# Substitutions in a minibinder against a DUF1653 protein

The target, a DUF1653 domain-containing protein from Pseudomonadota: MFGQTDESGQGPRHAFEYAWQIDEKFHCGLGYLETGIYEHFKSKPDDKKQYEVFGVVQNEREVLVIYRPLYGTRPMMIRPLSMFLEEVNKPDIGYKGPRFYLVSEN

The starting binder, 79 residues long: SIERKLLKILIKFIAKAVAEGIKNGTLNFKKIRKALKKFVKELKKHLDEKNKKKLERAAKEAEELLDNLELYYAKKEEQ

Backbone model:
């Protein structure tokens, strides 16, 4: 594709264009959603909160991320893409950044 | 691991079935669940006992995903 805009790769519909394969890597424009291991912002070195992202289920209005925690009973989970990618601002704990961030690609 | 590969195959099956059902207006979780069980049964025919057990564990996780998707879409209809 020609040219890249920061805004064009965001949102559920653009992620869907690149997320039709579930196995290893979604073709999100700027690497918008990659399969792999993600870490939750509350994760700590001695209490890691990591998740494996497998892929998505998509419809015309939304994209659902399919993932599983790597801790606890490891239940299969879903979350709308917009909520998975959201930024959080938690002044009480001094955090501002993504709720989940990629730490290891598949 | 073989079990993780089997799980990914089942997840892909579910994701495609749900996406197709939504696209065509034919989403039916009872039918998708039946199709998944049939798919697992066919896969078992080609596996030794060790891998049958791994597939069974992967299938339970895939059913969990399907349950969560069903609940998700049921809530959207109630609103």
């Amino acid at each position: 594709m020609f040219g890249q805009t920061d805004e064009s790769g965001q949102g559920p519909r653009h992620a869907f264009e690149y997320a039709w394969q579930i196995d290893e890597k979604f073709h999100c424009g700027l690497g918008y959603l990659e399969t792999g291991i993600y870490e939750h912002f509350k994760s700590k070195p001695d209490d890691k909160k990591q998740y494996e992202v497998f892929g998505v289920v998509q419809n015309e209005r939304e994209v659902l991320v399919i993932y599983r925690p790597l801790y606890g009973t490891r239940p299969m989970m879903i979350r709308p893409l917009s909520m998975f990618l959201e930024e959080v601002n938690k002044p009480d704990i001094g955090y501002k950044g993504p709720r989940f961030y990629l730490v290891s690609e598949n | 691991s073989i079990e993780r590969k089997l799980l990914k195959i089942l997840i892909k099956f579910i994701a495609k079935a749900v996406a197709e059902g939504i696209k065509n207006g034919t989403l039916n979780f009872k039918k998708i669940r039946k199709a998944l069980k049939k798919f697992v049964k066919e896969l078992k025919k080609h596996l030794d006992e060790k891998n049958k057990k791994k597939l069974e564990r992967a299938a339970k996780e895939a059913e969990e995903l399907l349950d969560n998707l069903e609940l998700y879409y049921a809530k959207k209809e109630e609103q």

Binder helices 1 and 3 cover a hydrophobic patch formed by target Phe54, Val57, Leu64, Ile66 and Ile78 on strands and Met76 in a loop. Target Glu52, Asn59, Glu62 and Arg68 offer polar partners.

All structures and binding effects here are computed, not measured. Each trial modifies the best design so far and is compared with it. Residues belong to the binder unless marked as the target's.

## Trial 1: glutamate 61 to isoleucine, leucine 65 to tyrosine

Q: Is this pair an upgrade?

A: No, a large predicted downgrade. On helix 3, Glu61 forms a salt bridge with target Arg68, and Leu65 rests against target Ile66 and Met76. Losing the charge or crowding the patch with a ring could be responsible, but the variant cannot be placed reliably.

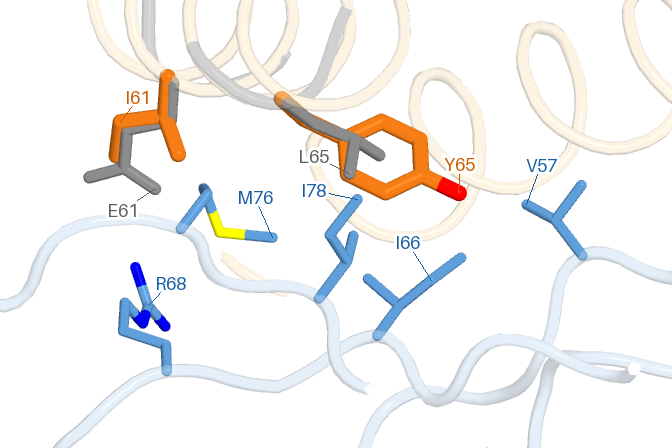
Leucine 65 to tyrosine and glutamate 61 to isoleucine on the earlier pose (old side chains gray, new orange), with target Ile66, Arg68 and Met76 in blue. In every panel, a dashed line is a polar contact in that particular model; a bond that most other predictions lack is treated as absent in the text.

## Trial 2: arginine 4 to serine, isoleucine 22 to serine, asparagine 68 to valine

Q: Would this variant outcompete the starting design?

A: Yes, it is predicted to, and all three substitutions carry forward. The binder shifts, losing Arg4's salt bridge to target Glu52 and most of position 22's contact with target Asn59. Position 68 trades a hydrogen bond to the backbone of target Met76 for packing against target Ile78. Valine plausibly suits that nonpolar surface, though its contribution is not isolated.

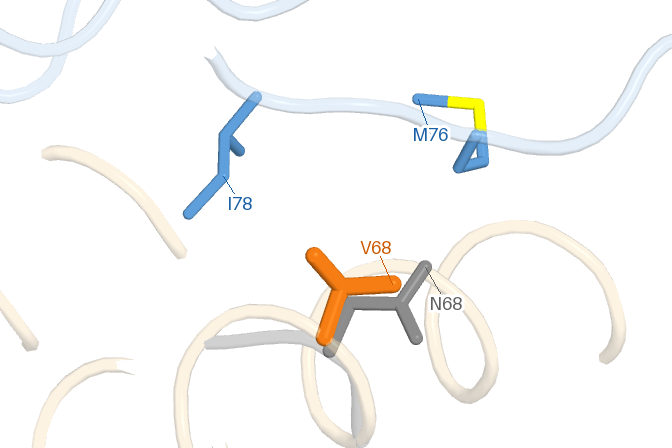
Asparagine 68 to valine, with target Met76 and Ile78.

## Trial 3: lysine 8 to arginine, valine 68 to isoleucine

Q: Gain, loss or no change?

A: A predicted loss. Lys8 on helix 1 lies against target Phe54, which arginine only grazes. Ile68 adds contact with target Met76, but the binder shifts and Glu64 leaves target Pro75. The larger side chains may disturb the fit.

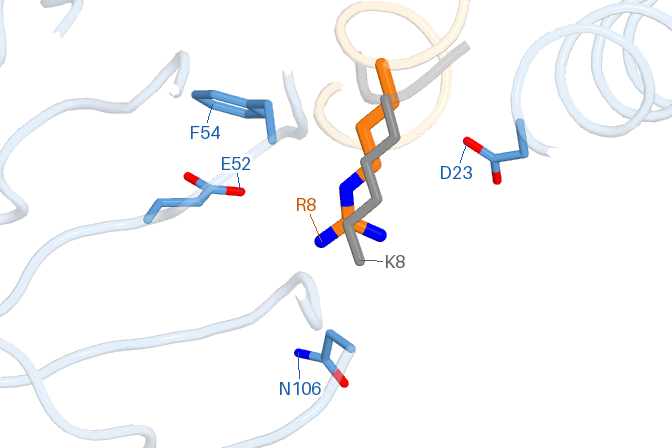
Lysine 8 to arginine, with target Glu52, Phe54 and Asn106.

## Trial 4: alanine 17 to glutamate, leucine 69 to valine

Q: Do these substitutions cost any binding?

A: Yes, predicted binding falls. Leu69 on helix 3 covers target Val57 and Ile78, which the shorter valine scarcely reaches. Position 17, previously without a steady partner, only brushes target Tyr18, probably too little to compensate.

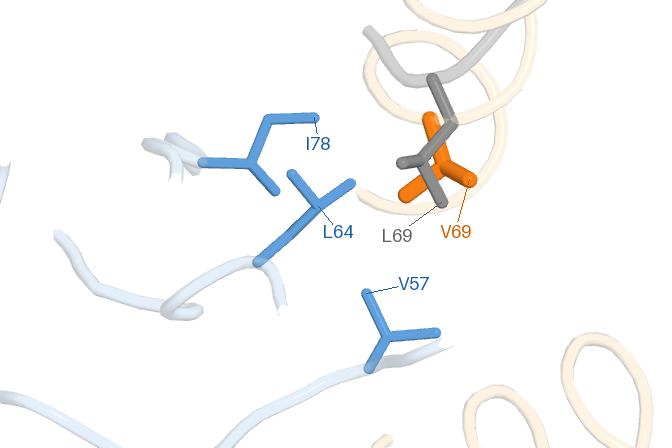
Leucine 69 to valine, with target Val57 and Ile78.

## Trial 5: lysine 8 to methionine, lysine 12 to valine, leucine 69 to valine

Q: Before I order these substitutions, do they hurt binding?

A: Yes, predicted binding suffers badly. Lys8 and Lys12 normally meet target Phe54 and Phe26, respectively. Replacing both may compound the shortening at 69, but no dependable structure emerges to show how.

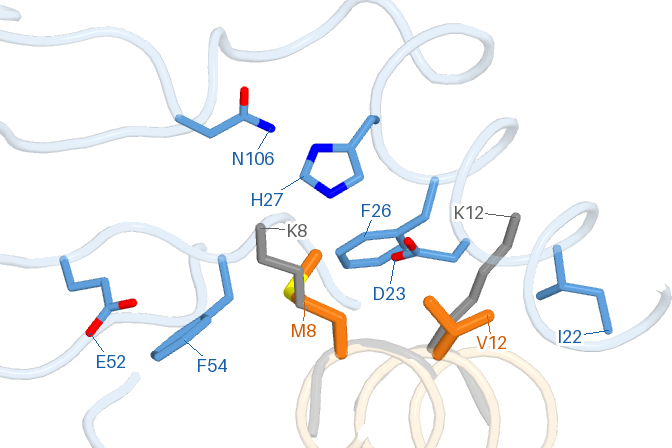
Lysine 12 to valine and lysine 8 to methionine, with target Phe26, Glu52 and Phe54.

## Trial 6: leucine 7 to phenylalanine, glutamate 64 to glutamine

Q: What outcome would you anticipate from this pair?

A: A predicted improvement, and both are kept. Leu7 on helix 1 contacts target Phe54, while the broader Phe7 also reaches target Met76, plausibly covering the patch better. Gln64 retains target Met76 but releases target Pro75. As the binder shifts, Lys8 gains a salt bridge to target Glu52 and Ile11 leaves target Phe54.

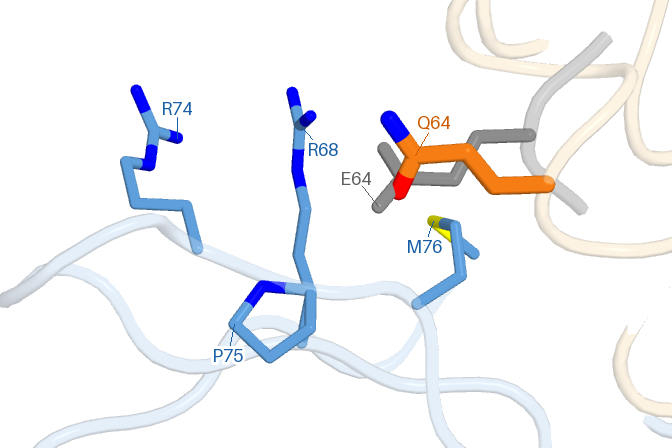
Glutamate 64 to glutamine, with target Pro75 and Met76.

## Trial 7: lysine 12 to arginine, alanine 15 to lysine, histidine 46 to phenylalanine

Q: Is this trio an upgrade?

A: No, a steep predicted downgrade. Beforehand, Lys12 touches target Ile22, His46 on helix 2 touches target Ala15, and the binder's own Ala15 skims target Val56, Val57 and Ile66. A long, charged lysine may fit poorly there, though the variant's placement is too uncertain to tell.

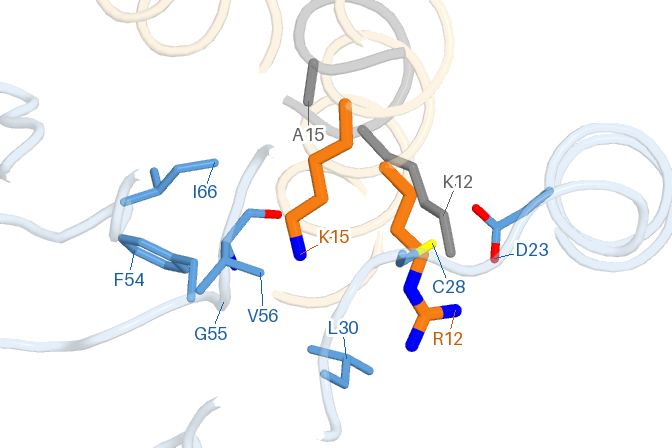
Alanine 15 to lysine and lysine 12 to arginine, with target Asp23, Val56 and Ile66.

## Trial 8: lysine 5 to tyrosine, lysine 8 to aspartate

Q: Would this variant outcompete the best design so far?

A: No, it is expected to lose. Asp8 gives up the salt bridge to target Glu52, which may now repel it, and most contact with target Phe54. Position 5 moves from target Trp20 to target Phe2. A new salt bridge between Lys12 and target Asp23 apparently cannot compensate.

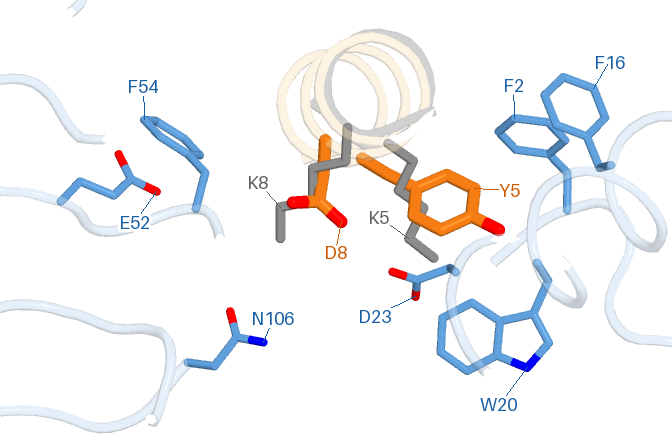
Lysine 8 to aspartate and lysine 5 to tyrosine, with target Phe2, Trp20, Glu52 and Phe54.

## Trial 9: isoleucine 2 to glutamate, lysine 23 to arginine

Q: Gain, loss or no change from this pair?

A: Essentially no predicted change, so neither is kept. Position 2 loses its packing against target Phe16, while position 23 trades light contact with target Asn59 and Glu60 for a hydrogen bond to the backbone of target Gln58. These effects at opposite ends of helix 1 may cancel, or both be small.

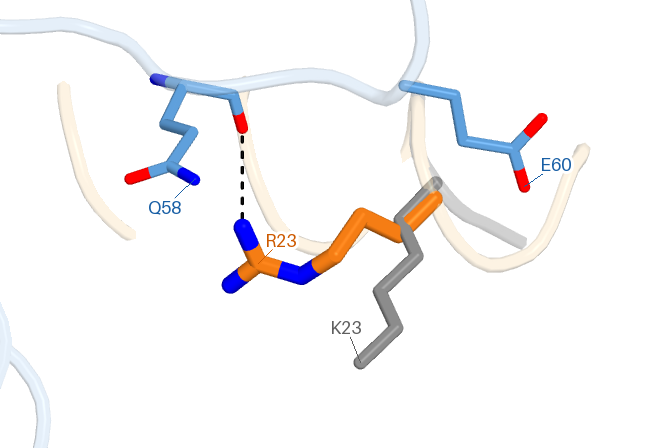
Lysine 23 to arginine, with target Gln58 and Glu60.

## Trial 10: phenylalanine 7 to alanine, serine 22 to proline, asparagine 51 to aspartate

Q: Does this set cost us anything?

A: Yes, a great deal of predicted binding. Ala7 loses target Met76 and hardly reaches target Phe54, and Lys8's salt bridge breaks. Proline removes Ser22's hydrogen bond to target Asn59 and may distort helix 1. Position 51 has no lasting target contact either way.

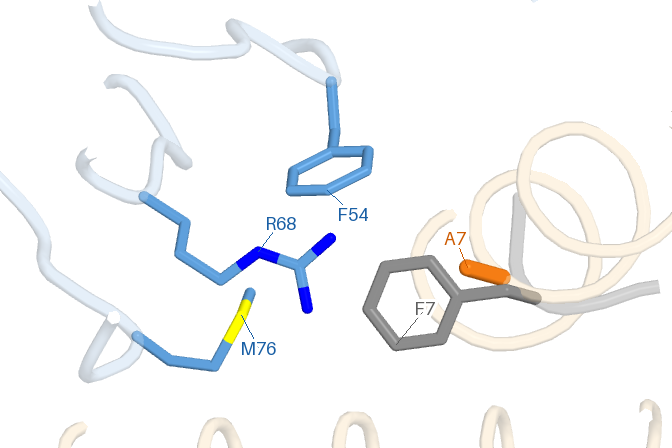
Phenylalanine 7 to alanine, with target Phe54 and Met76.

## Trial 11: isoleucine 9 to tyrosine, alanine 19 to valine

Q: Before this pair goes on the order sheet, does it hurt binding?

A: Yes, modelled binding suffers. Val19 firms up alanine's faint contact with target Val57, but the binder shifts, and Tyr9 loses isoleucine's hold on target Ala19 and Ile22. Extra bulk at either position may unseat helix 1.

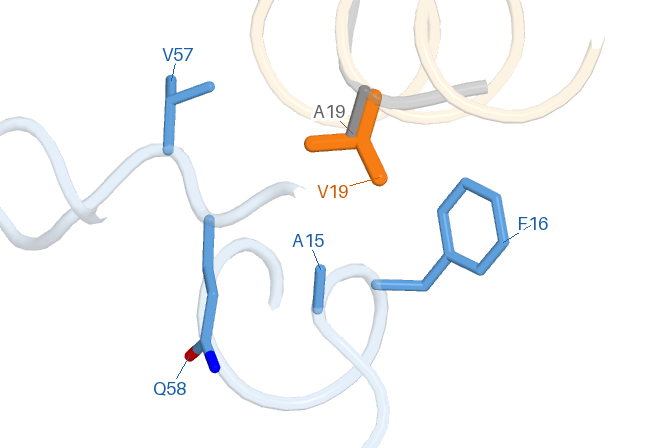
Alanine 19 to valine, with target Val57 and Gln58.

## Trial 12: valine 68 to methionine, tyrosine 72 to phenylalanine

Q: If you tried these, what would you anticipate?

A: A large predicted decline. Phe72 preserves the ring's packing but lacks the hydroxyl that bonds to target Glu62, and Tyr73 loses its bond to that residue too. Met68 reaches beyond target Ile78 to target Met76 and Met77, while Gln64 loses target Met76. Both lost hydrogen bonds and crowding could contribute.

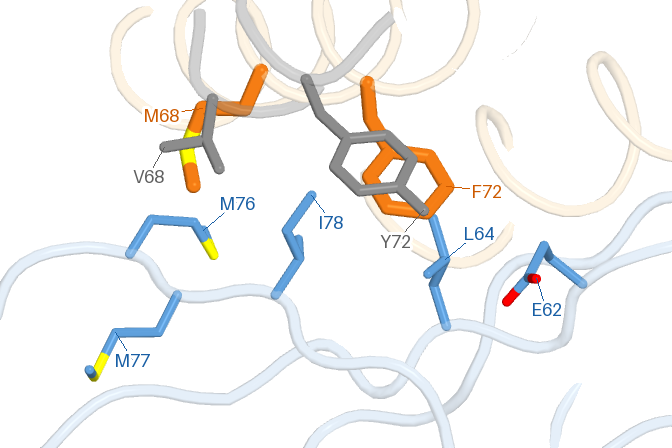
Tyrosine 72 to phenylalanine and valine 68 to methionine, with target Glu62, Met76 and Ile78.

## Trial 13: alanine 19 to serine, glutamate 61 to aspartate

Q: Are these substitutions an upgrade?

A: Yes, a predicted upgrade, and both carry forward. Where Ala19 only skims the target, Ser19 hydrogen-bonds to the backbone of target Gln58, adding a polar link with little bulk. The shorter Asp61 keeps the salt bridge to target Arg68. Ile11 and Ser22 also settle against target Phe54 and Asn59, respectively, suggesting a closer fit that either substitution could produce.

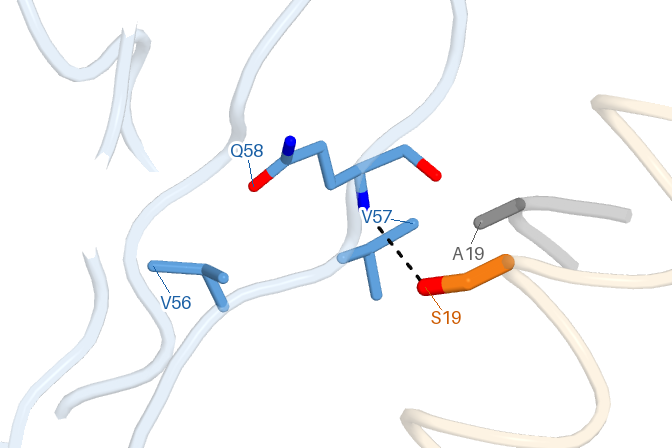
Alanine 19 to serine, with target Val57 and Gln58.

## Trial 14: phenylalanine 7 to leucine, aspartate 48 to serine

Q: Would this variant outcompete the best design so far?

A: Plausibly not; they are predicted to be evenly matched, and neither substitution is kept. Leu7 retains target Phe54 and loses target Met76, but Ile11 and Gln64 make new contacts with that methionine, perhaps compensating. Loop position 48 stays off the interface. The ring at 7 therefore seems dispensable.

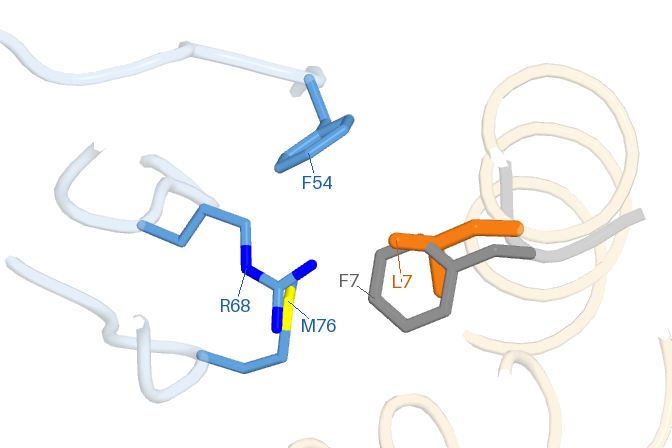
Phenylalanine 7 to leucine, with target Phe54 and Met76.

## Trial 15: serine 22 to aspartate, valine 68 to isoleucine

Q: Gain, loss or no change here?

A: A computed loss. Asp22 preserves serine's contacts with target Asn59, and Ile68 adds target Met76 and Met77. However, Lys23 comes away from target Asn59 and Leu65 from target Met76, so the new side chains may displace their neighbours.

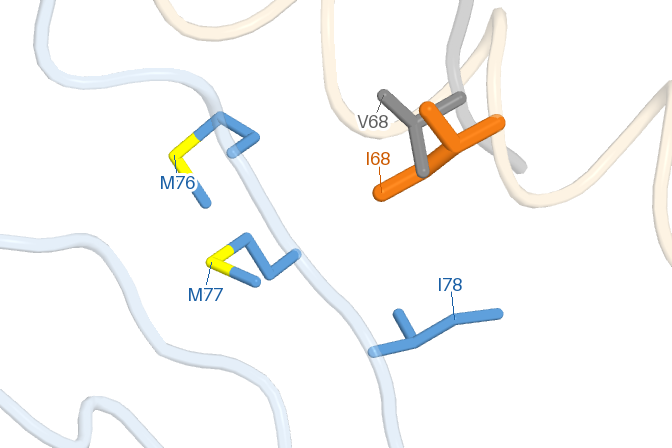
Valine 68 to isoleucine, with target Met76, Met77 and Ile78.

## Trial 16: lysine 8 to glutamate, alanine 15 to valine

Q: Does this pair cost any binding?

A: Yes, the predicted loss is large. With its charge reversed, position 8 loses both target Glu52 and Phe54. Val15 presses on target Val57, which alanine only brushes, and may push helix 1 outward: the binder shifts, and Ser22 and Lys23 no longer lie against target Asn59.

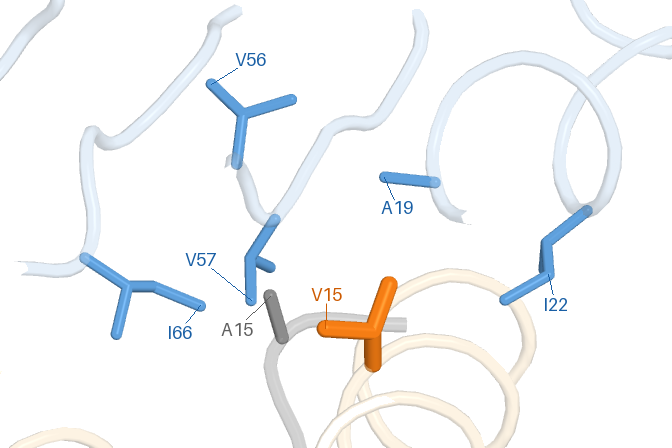
Alanine 15 to valine, with target Val56, Val57 and Ile66.

## Trial 17: phenylalanine 7 to valine, leucine 65 to glutamine, leucine 69 to arginine

Q: Before I order this set, does it hurt binding?

A: Yes, predicted binding suffers severely. The original residues together cover target Phe54, Val57, Ile66, Met76 and Ile78. None of the replacements holds a steady contact, and the binder sits differently, probably because smaller, polar or charged side chains match this hydrophobic surface poorly.

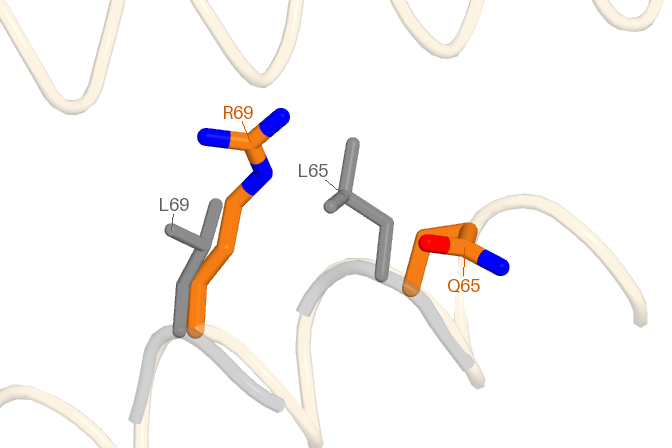
Leucine 65 to glutamine and leucine 69 to arginine, with the old binder laid onto the new pose.

## The final design and what the target wants

The best design comes from trial 13 and is predicted to bind far better than the start. It carries Ser4, Phe7, Ser19, Ser22, Asp61, Gln64 and Val68.

Its sequence: SIESKLFKILIKFIAKAVSEGSKNGTLNFKKIRKALKKFVKELKKHLDEKNKKKLERAAKDAEQLLDVLELYYAKKEEQ

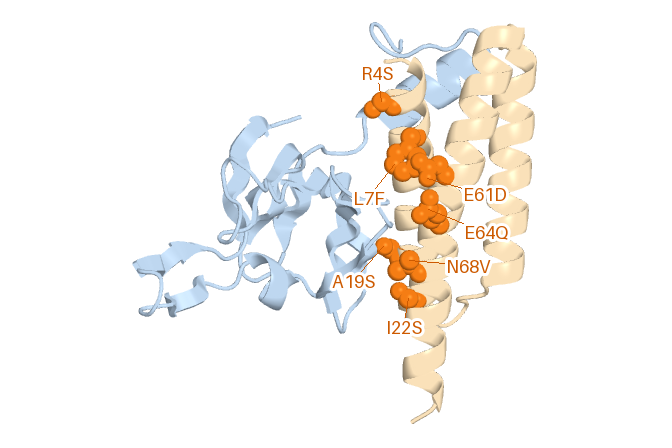
The final complex, with the target pale blue, the binder pale orange and the substituted side chains as orange spheres.

The predictions favor a hydrophobic centre: phenylalanine or leucine at 7 and Ile11 near target Phe54, Leu65 on target Ile66 and Met76, and Val18, Val68 and Leu69 across target Val57 and Ile78.

Around it, they favor lysine at 8 for target Glu52, an acid at 61 for target Arg68, and Tyr72 and Lys76 for target Glu62. Serines at 19 and 22 supply compact hydrogen-bonding partners for the backbone of target Gln58 and for target Asn59.

Because substitutions come in groups, each preference is an inference. With that caution, the predictions favor avoiding acids at 8, side chains larger than alanine at 15 or valine at 68, removal of the hydroxyl at 72, and short or polar replacements at 7, 65 and 69.